The starting design was a helical minibinder of 67 residues, set against a DUF3558 domain-containing protein from Nocardia.

Target sequence: MRGLSAGVAGFMIAMAVTGCVPDQKVPVPAPTSTAAPTTSSGVITLGPDTSEVLPTCAELGALPGLPTGAEAVPAPETKDNPVKCEWRGGDTGAQISVWEYAKPPLVNASFTNMLMLCPGEEIDPIGISDRSAWCGRKIAPACNLIATQGIFYIDVVWTAAAGTDEATCRAHAATLGGQVSELLE

Starting binder sequence: NEEEEIEKIIEQFVEKFPEARPFLSDEEARAILYSFVKQVYEEEKGGPDTDNLIDGLYNLYKKIRSL

The two are predicted to dock like this:
Amino acid sequence: MRGLSAGVAGFMIAMAVTGCVPDQKVPVPAPTSTAAPTTSSGVITLGPDTSEVLPTCAELGALPGLPTGAEAVPAPETKDNPVKCEWRGGDTGAQISVWEYAKPPLVNASFTNMLMLCPGEEIDPIGISDRSAWCGRKIAPACNLIATQGIFYIDVVWTAAAGTDEATCRAHAATLGGQVSELLE
Amino acid sequence: NEEEEIEKIIEQFVEKFPEARPFLSDEEARAILYSFVKQVYEEEKGGPDTDNLIDGLYNLYKKIRSL
């Protein structure tokens, strides 16, 4: 049974689906009174994309590898999956996201596909992670470490001051990523 | 048939997350999602749970979209 997705439609359609079209006097249907729909603010997604086991930005913000003096970029504290956090201090900054998957094969498959897109340079695992790599889409003065650990996918971006060489940026990102890895233990 | 099962999963993914449908018109992007599903089928004996696959696809979609 293929569902109607054929009409999938989804888009064209808008199809308007108002049911009985030629209903001549359409009393206005309950105008959306059915609910409080809340066309809400475009929050990225809250329902099934939540997690009870990810750290908060406050917990990540206590990691000693963050840029000295950096301040968190304000964001609502939620139970979102992924958790995404950012800190900035002058010319430096860091971003950390951690994603929970249901099982390790899903994390591993996501990592392998991200290696192809980055493209990635896989390295010896940092901290206690299972796999780690540099993601080549970020270039100095930014660098991006990605890693997997159990059901978690870890993504760290370090942004260094202009002129900082790649090895220095990567040393900061690896230190911070190892701290995230230990925190998720 | 594996290919038919994978395509069915991708179709269910887009039904659950309609905002991803335009993403699938890019052949490279679609191939990555296909590769993800195929790899999970190869790694998880007994066949993976469909809901887990769809949620994993959404995580991957969100990562790729942010590139």

All structures and binding outcomes described here were computational predictions, with no experimental measurements behind them.

The binder presented its third and fourth helices. Helix 3 lay along the target's helical stretch from Pro105 to Leu117, with binder Phe36 against Leu106, Ala109 and Ser110. Helix 4 ran past the target's Trp99, Tyr101 and Met114, and the loop between the two helices reached target Lys103. Each candidate carried a few swaps made on the template, the best design up to that point.

## Candidate 1: E43D, Y58F, N59E

The prediction for E43D, Y58F and N59E was a large loss of binding, with no reliable pose. Binder Glu43 had hydrogen-bonded to target Asn108, which a shorter aspartate might not reach. Binder Tyr58 had rested on target Asp49, while Asn59 had lain against Trp99 and Tyr101 and bonded to the Glu100 backbone. Glutamate there would put a charge beside aromatic rings and another acid.

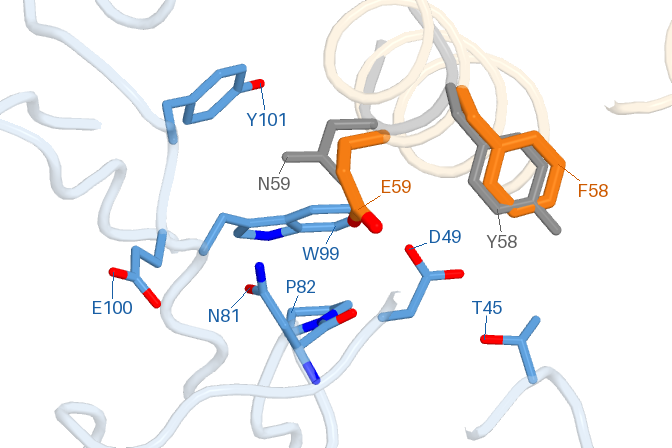
N59E and Y58F on the template's pose near target Asp49, Trp99, Glu100 and Tyr101, with old side chains gray, new ones orange and target residues blue. Only one of the repeated predictions is pictured each time, with dashes for its possible hydrogen bonds; the text counts only contacts that most of the models share.

## Candidate 2: F36N, K63E, L67W

Modelling F36N, K63E and L67W suggested far poorer binding, and no convincing complex formed. Asparagine removed the binder's Phe36 ring from a largely nonpolar patch. Binder Lys63, which had touched target Trp99, Met114 and Tyr153 and bonded to Tyr101, had its charge reversed. Tryptophan may also have crowded Leu67's place against target Met114, Leu117 and Arg137.

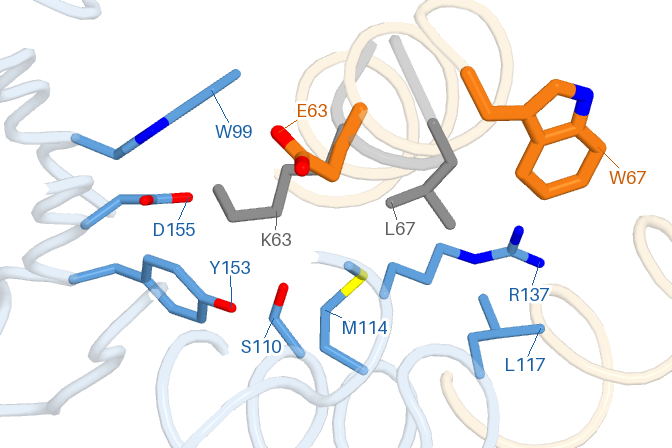
K63E and L67W on the template's pose, near target Trp99, Met114, Leu117 and Arg137.

## Candidate 3: E11D, F36L, E44R

For E11D, F36L and E44R, the computed verdict was strongly destabilizing, leaving the placement uncertain. Binder Glu11 had made no lasting target contact. Leucine kept position 36 hydrophobic but offered less surface, and arginine replaced Glu44's salt bridge partner for target Lys103 with a like charge. Either could have been responsible.

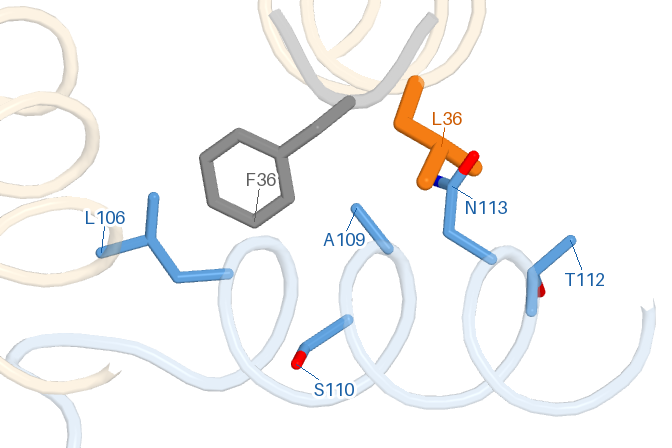
F36L on the template's pose, beside target Leu106, Ala109 and Ser110.

## Candidate 4: I32V, V40E, L53V

Built into the template, I32V, V40E and L53V were predicted to loosen binding severely, with no dependable docking. Binder Ile32 had covered target Asn113 and Leu117, and Leu53 had only grazed Leu106. I suspected V40E most, since it put a carboxylate where valine had met the target's nonpolar Pro105 and Leu106.

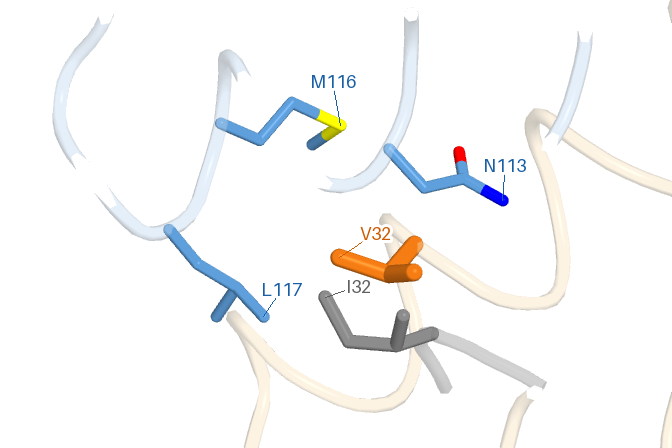
I32V with target Asn113, Met116 and Leu117.

## Candidate 5: E43K, E44L

The computed call on E43K and E44L was a heavy loss, again without a trustworthy pose. The pair removed the acids that had held target Asn108 and Lys103. This end of the binder also became more positive, probably a poor match for that lysine.

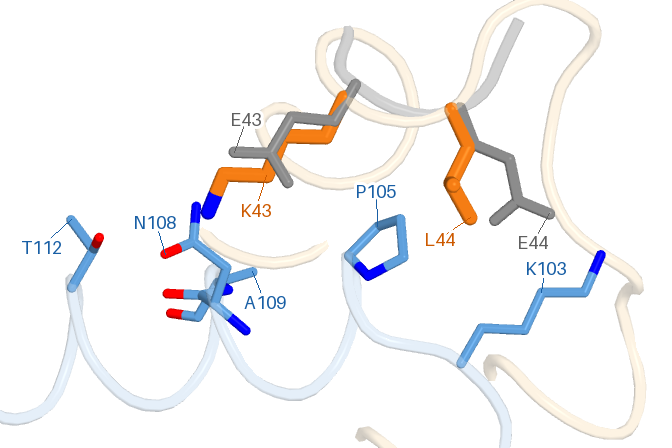
E43K and E44L on the template's pose, near target Lys103, Pro105 and Asn108.

## Candidate 6: E44D, L60F

The model suggested better binding with E44D and L60F. Binder Asp44 kept the salt bridge to target Lys103 and added contact with Pro105. Where Leu60 had reached only target Met114, phenylalanine also met Ser110 and Asn113, plausibly filling spare room along the helix.

Binder Lys62 gained a bond to the target's Pro48 backbone, while the binder's Ile32, Gln39 and Ile64 lost links to Asn113, Thr112 and Leu117, respectively. This candidate became the template.

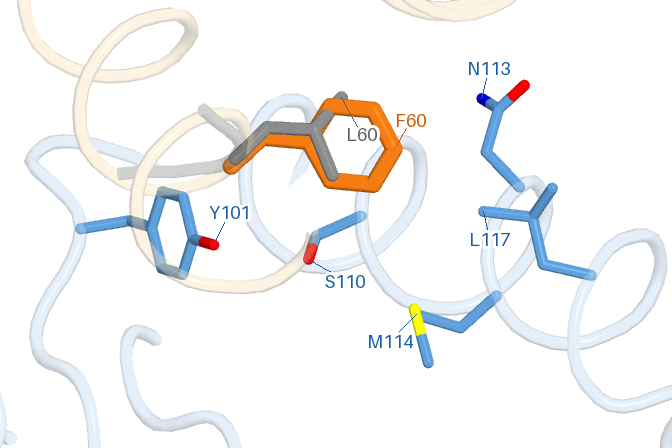
L60F, with the old binder laid onto the new pose, beside target Ser110, Asn113 and Met114.

## Candidate 7: N52E, K62Q, K63Q

The predicted verdict on N52E, K62Q and K63Q was stabilizing. Binder Glu52 stayed against target Ala102 and added a salt bridge to Lys103. Gln62 gave up lysine's salt bridge to target Asp49 and backbone bonds to Pro48 and Asn81, instead packing against and hydrogen-bonding to Trp99.

Binder Gln63 retained target Trp99, Met114 and Tyr153, added Tyr101, and bonded to both Tyr101 and Ser110. A neutral amide, able to donate and accept hydrogen bonds, may have suited this aromatic pocket better than a charge. Binder Gln39 also gained bonds to target Thr112 and Asn113, as did the Phe60 backbone to Tyr101. All three swaps were carried forward.

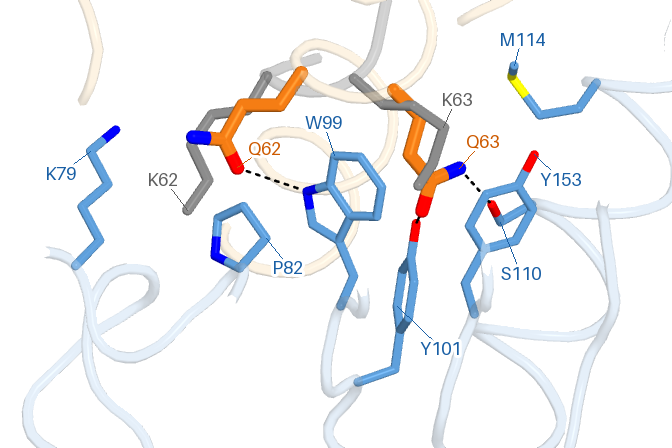
K63Q and K62Q among target Trp99, Tyr101, Ser110, Met114 and Tyr153.

## Candidate 8: Q62T, S66A

Introducing Q62T and S66A left predicted binding about where it was, so the template stayed. Binder Thr62 kept the hydrogen bond to target Trp99 without glutamine's packing, and Ala66 lost serine's bond to Lys84. Neither lost contact appeared essential.

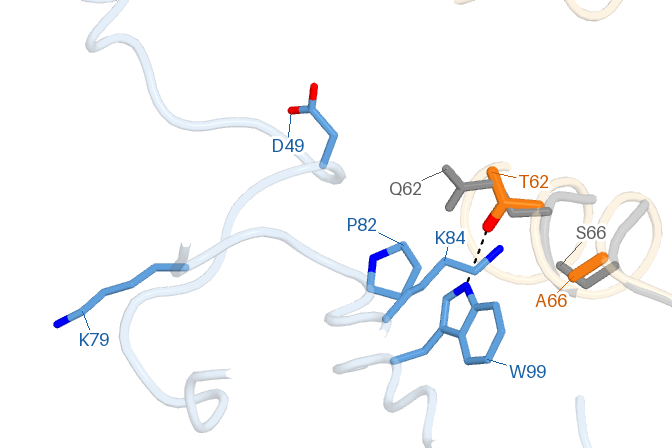
Q62T and S66A near target Lys84 and Trp99.

## Candidate 9: I32L, Y58F

The prediction for I32L and Y58F was essentially no change, and neither was kept. Leucine met target Leu117 as isoleucine had, and phenylalanine rested on Pro48 as tyrosine had. The hydroxyl seemed dispensable, making Y58F an unlikely culprit in candidate 1.

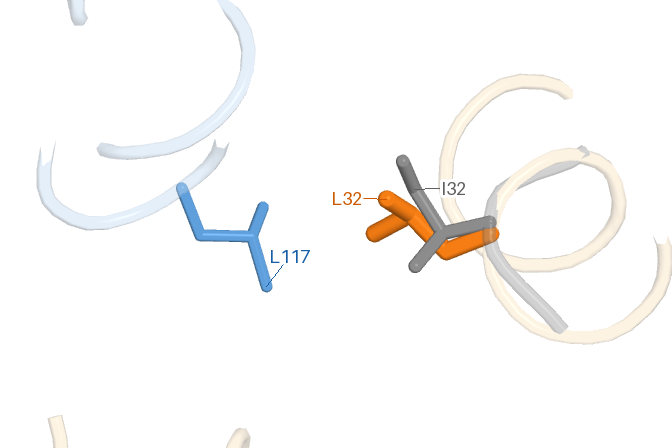
I32L beside target Leu117, with the old binder laid onto the new pose.

## Candidate 10: I32Y, Y34F

Modelling I32Y and Y34F suggested much the same binding. Binder Tyr32 extended from target Leu117 to Met116, and Phe60 picked up Leu117, while position 34 stayed off the interface. The contacts did not explain why this extra packing brought no gain, and the template stood.

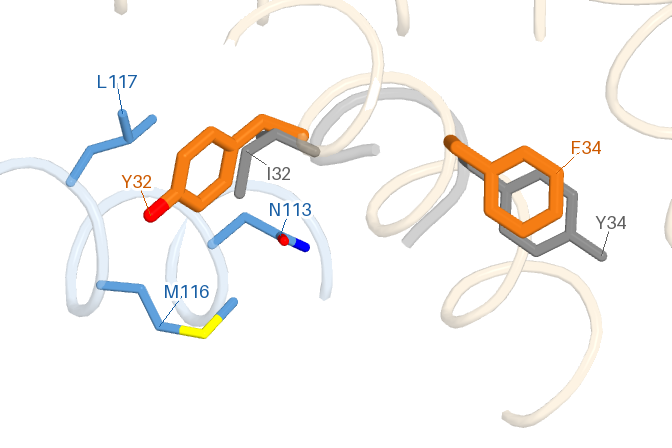
I32Y and Y34F with target Asn113, Met116 and Leu117.

## Candidate 11: F17Y, E52N

For F17Y and E52N, the computed verdict was roughly neutral, and both were dropped. Binder Tyr17 lost phenylalanine's contact with target Pro48. Asn52 kept Ala102 but surrendered the bridge to Lys103, which hinted that candidate 7 owed more to its glutamines than to Glu52.

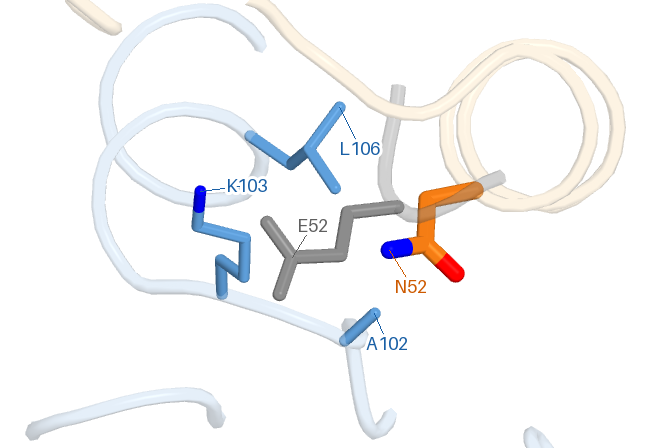
E52N beside target Ala102, Lys103 and Leu106.

## Candidate 12: V40I, E43G

Placed in the template, V40I and E43G were predicted to weaken binding greatly, and the binder docked differently. Position 40 moved from target Leu106 to Met114 and Leu117. Gly43, lacking glutamate's bond to Asn108, merely brushed Lys138 and Asn144. Glycine may also have weakened the helix, though isoleucine's added bulk could not be excluded.

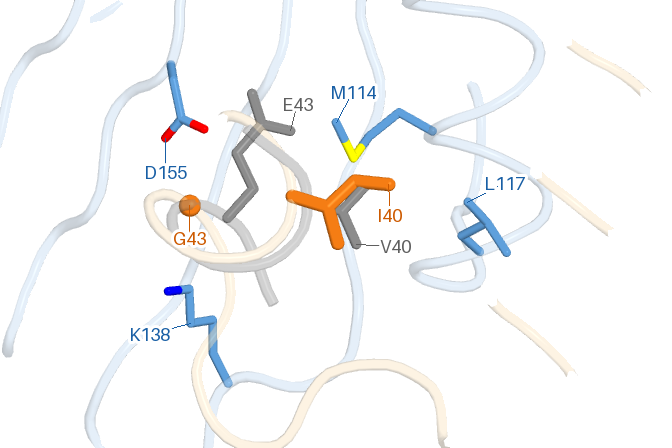
V40I and E43G, with the old binder laid onto the new pose, near target Met114, Leu117 and Lys138.

## Candidate 13: E43L, F60N, Q62M

The computed call on E43L, F60N and Q62M was a steep loss, with no credible pose. Leucine could not hydrogen-bond to target Asn108, asparagine removed the ring spanning Ser110, Asn113 and Met114, and methionine was a poor substitute for the amide bonded to Trp99. Their individual costs could not be separated.

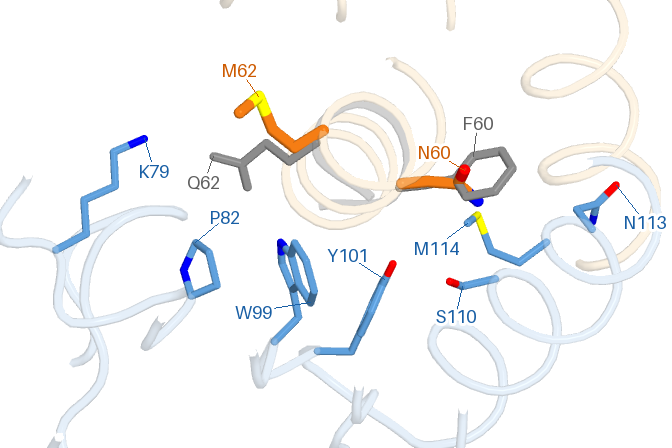
F60N and Q62M on the template's pose, near target Trp99, Ser110, Asn113 and Met114.

## Candidate 14: Q12R, D44E

The model suggested little change in binding from Q12R and D44E, so neither was adopted. Binder position 12 remained clear of the target, and Glu44 held Lys103 and Pro105 just as aspartate had. Either acid apparently served, pointing to Phe60 as the likelier source of candidate 6's gain.

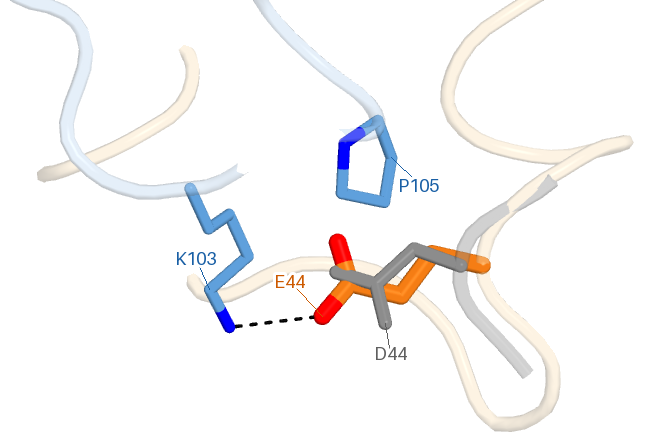
D44E with target Lys103 and Pro105.

## Candidate 15: F23L, K45N

The predicted verdict on F23L and K45N was about neutral, leaving the template in place. Neither binder position engaged the target steadily before or after. Binder Gln63 lost its packing against target Tyr101, at no evident cost.

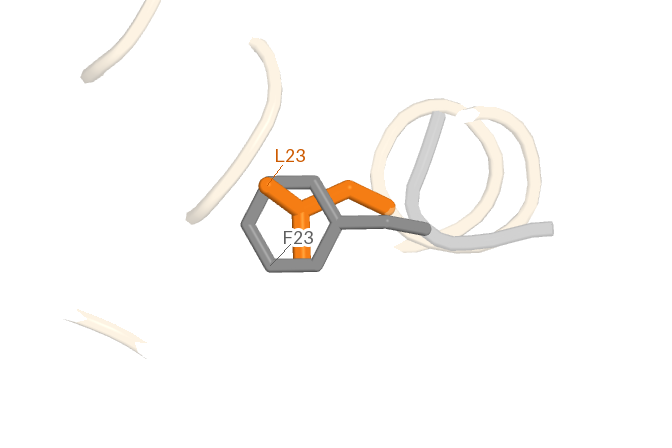
F23L, with no target residue close enough to be drawn.

## Candidate 16: E27P, V37A

Added to the template, E27P and V37A roughly preserved predicted binding and were not retained. Both lay in the binder's helix 3 without lasting target contacts. Proline often disrupts helices but was perhaps tolerated this near the helix's beginning.

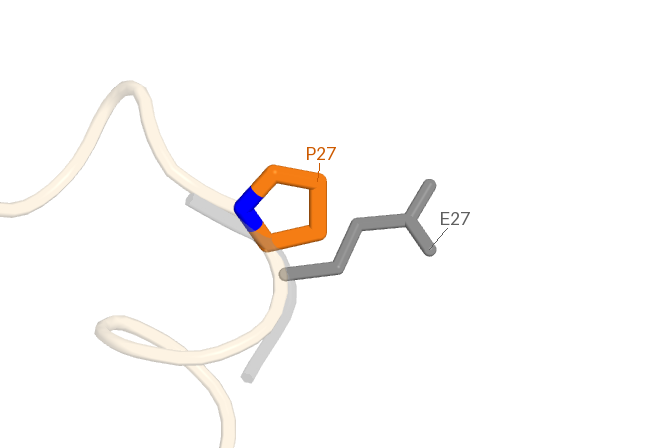
E27P, with no target residue near enough to show.

## The final design

Candidate 7 was the best overall, carrying E44D, N52E, L60F, K62Q and K63Q. Its predicted binding was far better than the starting design's, and its interface was modelled with confidence.

Final binder sequence: NEEEEIEKIIEQFVEKFPEARPFLSDEEARAILYSFVKQVYEEDKGGPDTDELIDGLYNFYQQIRSL

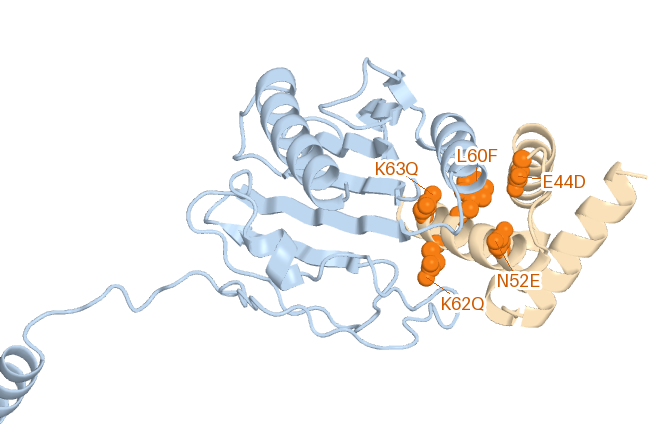
The final complex, with the target pale blue, the binder pale orange and side chains that differ from the start as orange spheres.

The predictions favored a binder that covered the target's helix with nonpolar side chains: Phe36 against Leu106, Ala109 and Ser110, Val40 against Leu106, and Phe60 across Ser110, Asn113 and Met114, with Leu67 reaching Leu117. Around target Trp99 and Tyr101, they favored neutral hydrogen-bonding residues, namely Asn59, Gln63, and glutamine or threonine at 62. They also favored Glu43 facing target Asn108 and either acid at 44 facing Lys103. Binder position 32 accepted isoleucine, leucine or tyrosine, and positions 52, 58 and 66 allowed some latitude.

The predictions argued against replacing Glu43, removing the acid at 44, losing the ring at 36 or 60, enlarging 40 or 67, and putting glutamate at 40, 59 or 63. Every such swap came with others, so these cautions remained inferences. Glu43 was the most consistent of them, since every candidate that replaced it fared far worse in the model.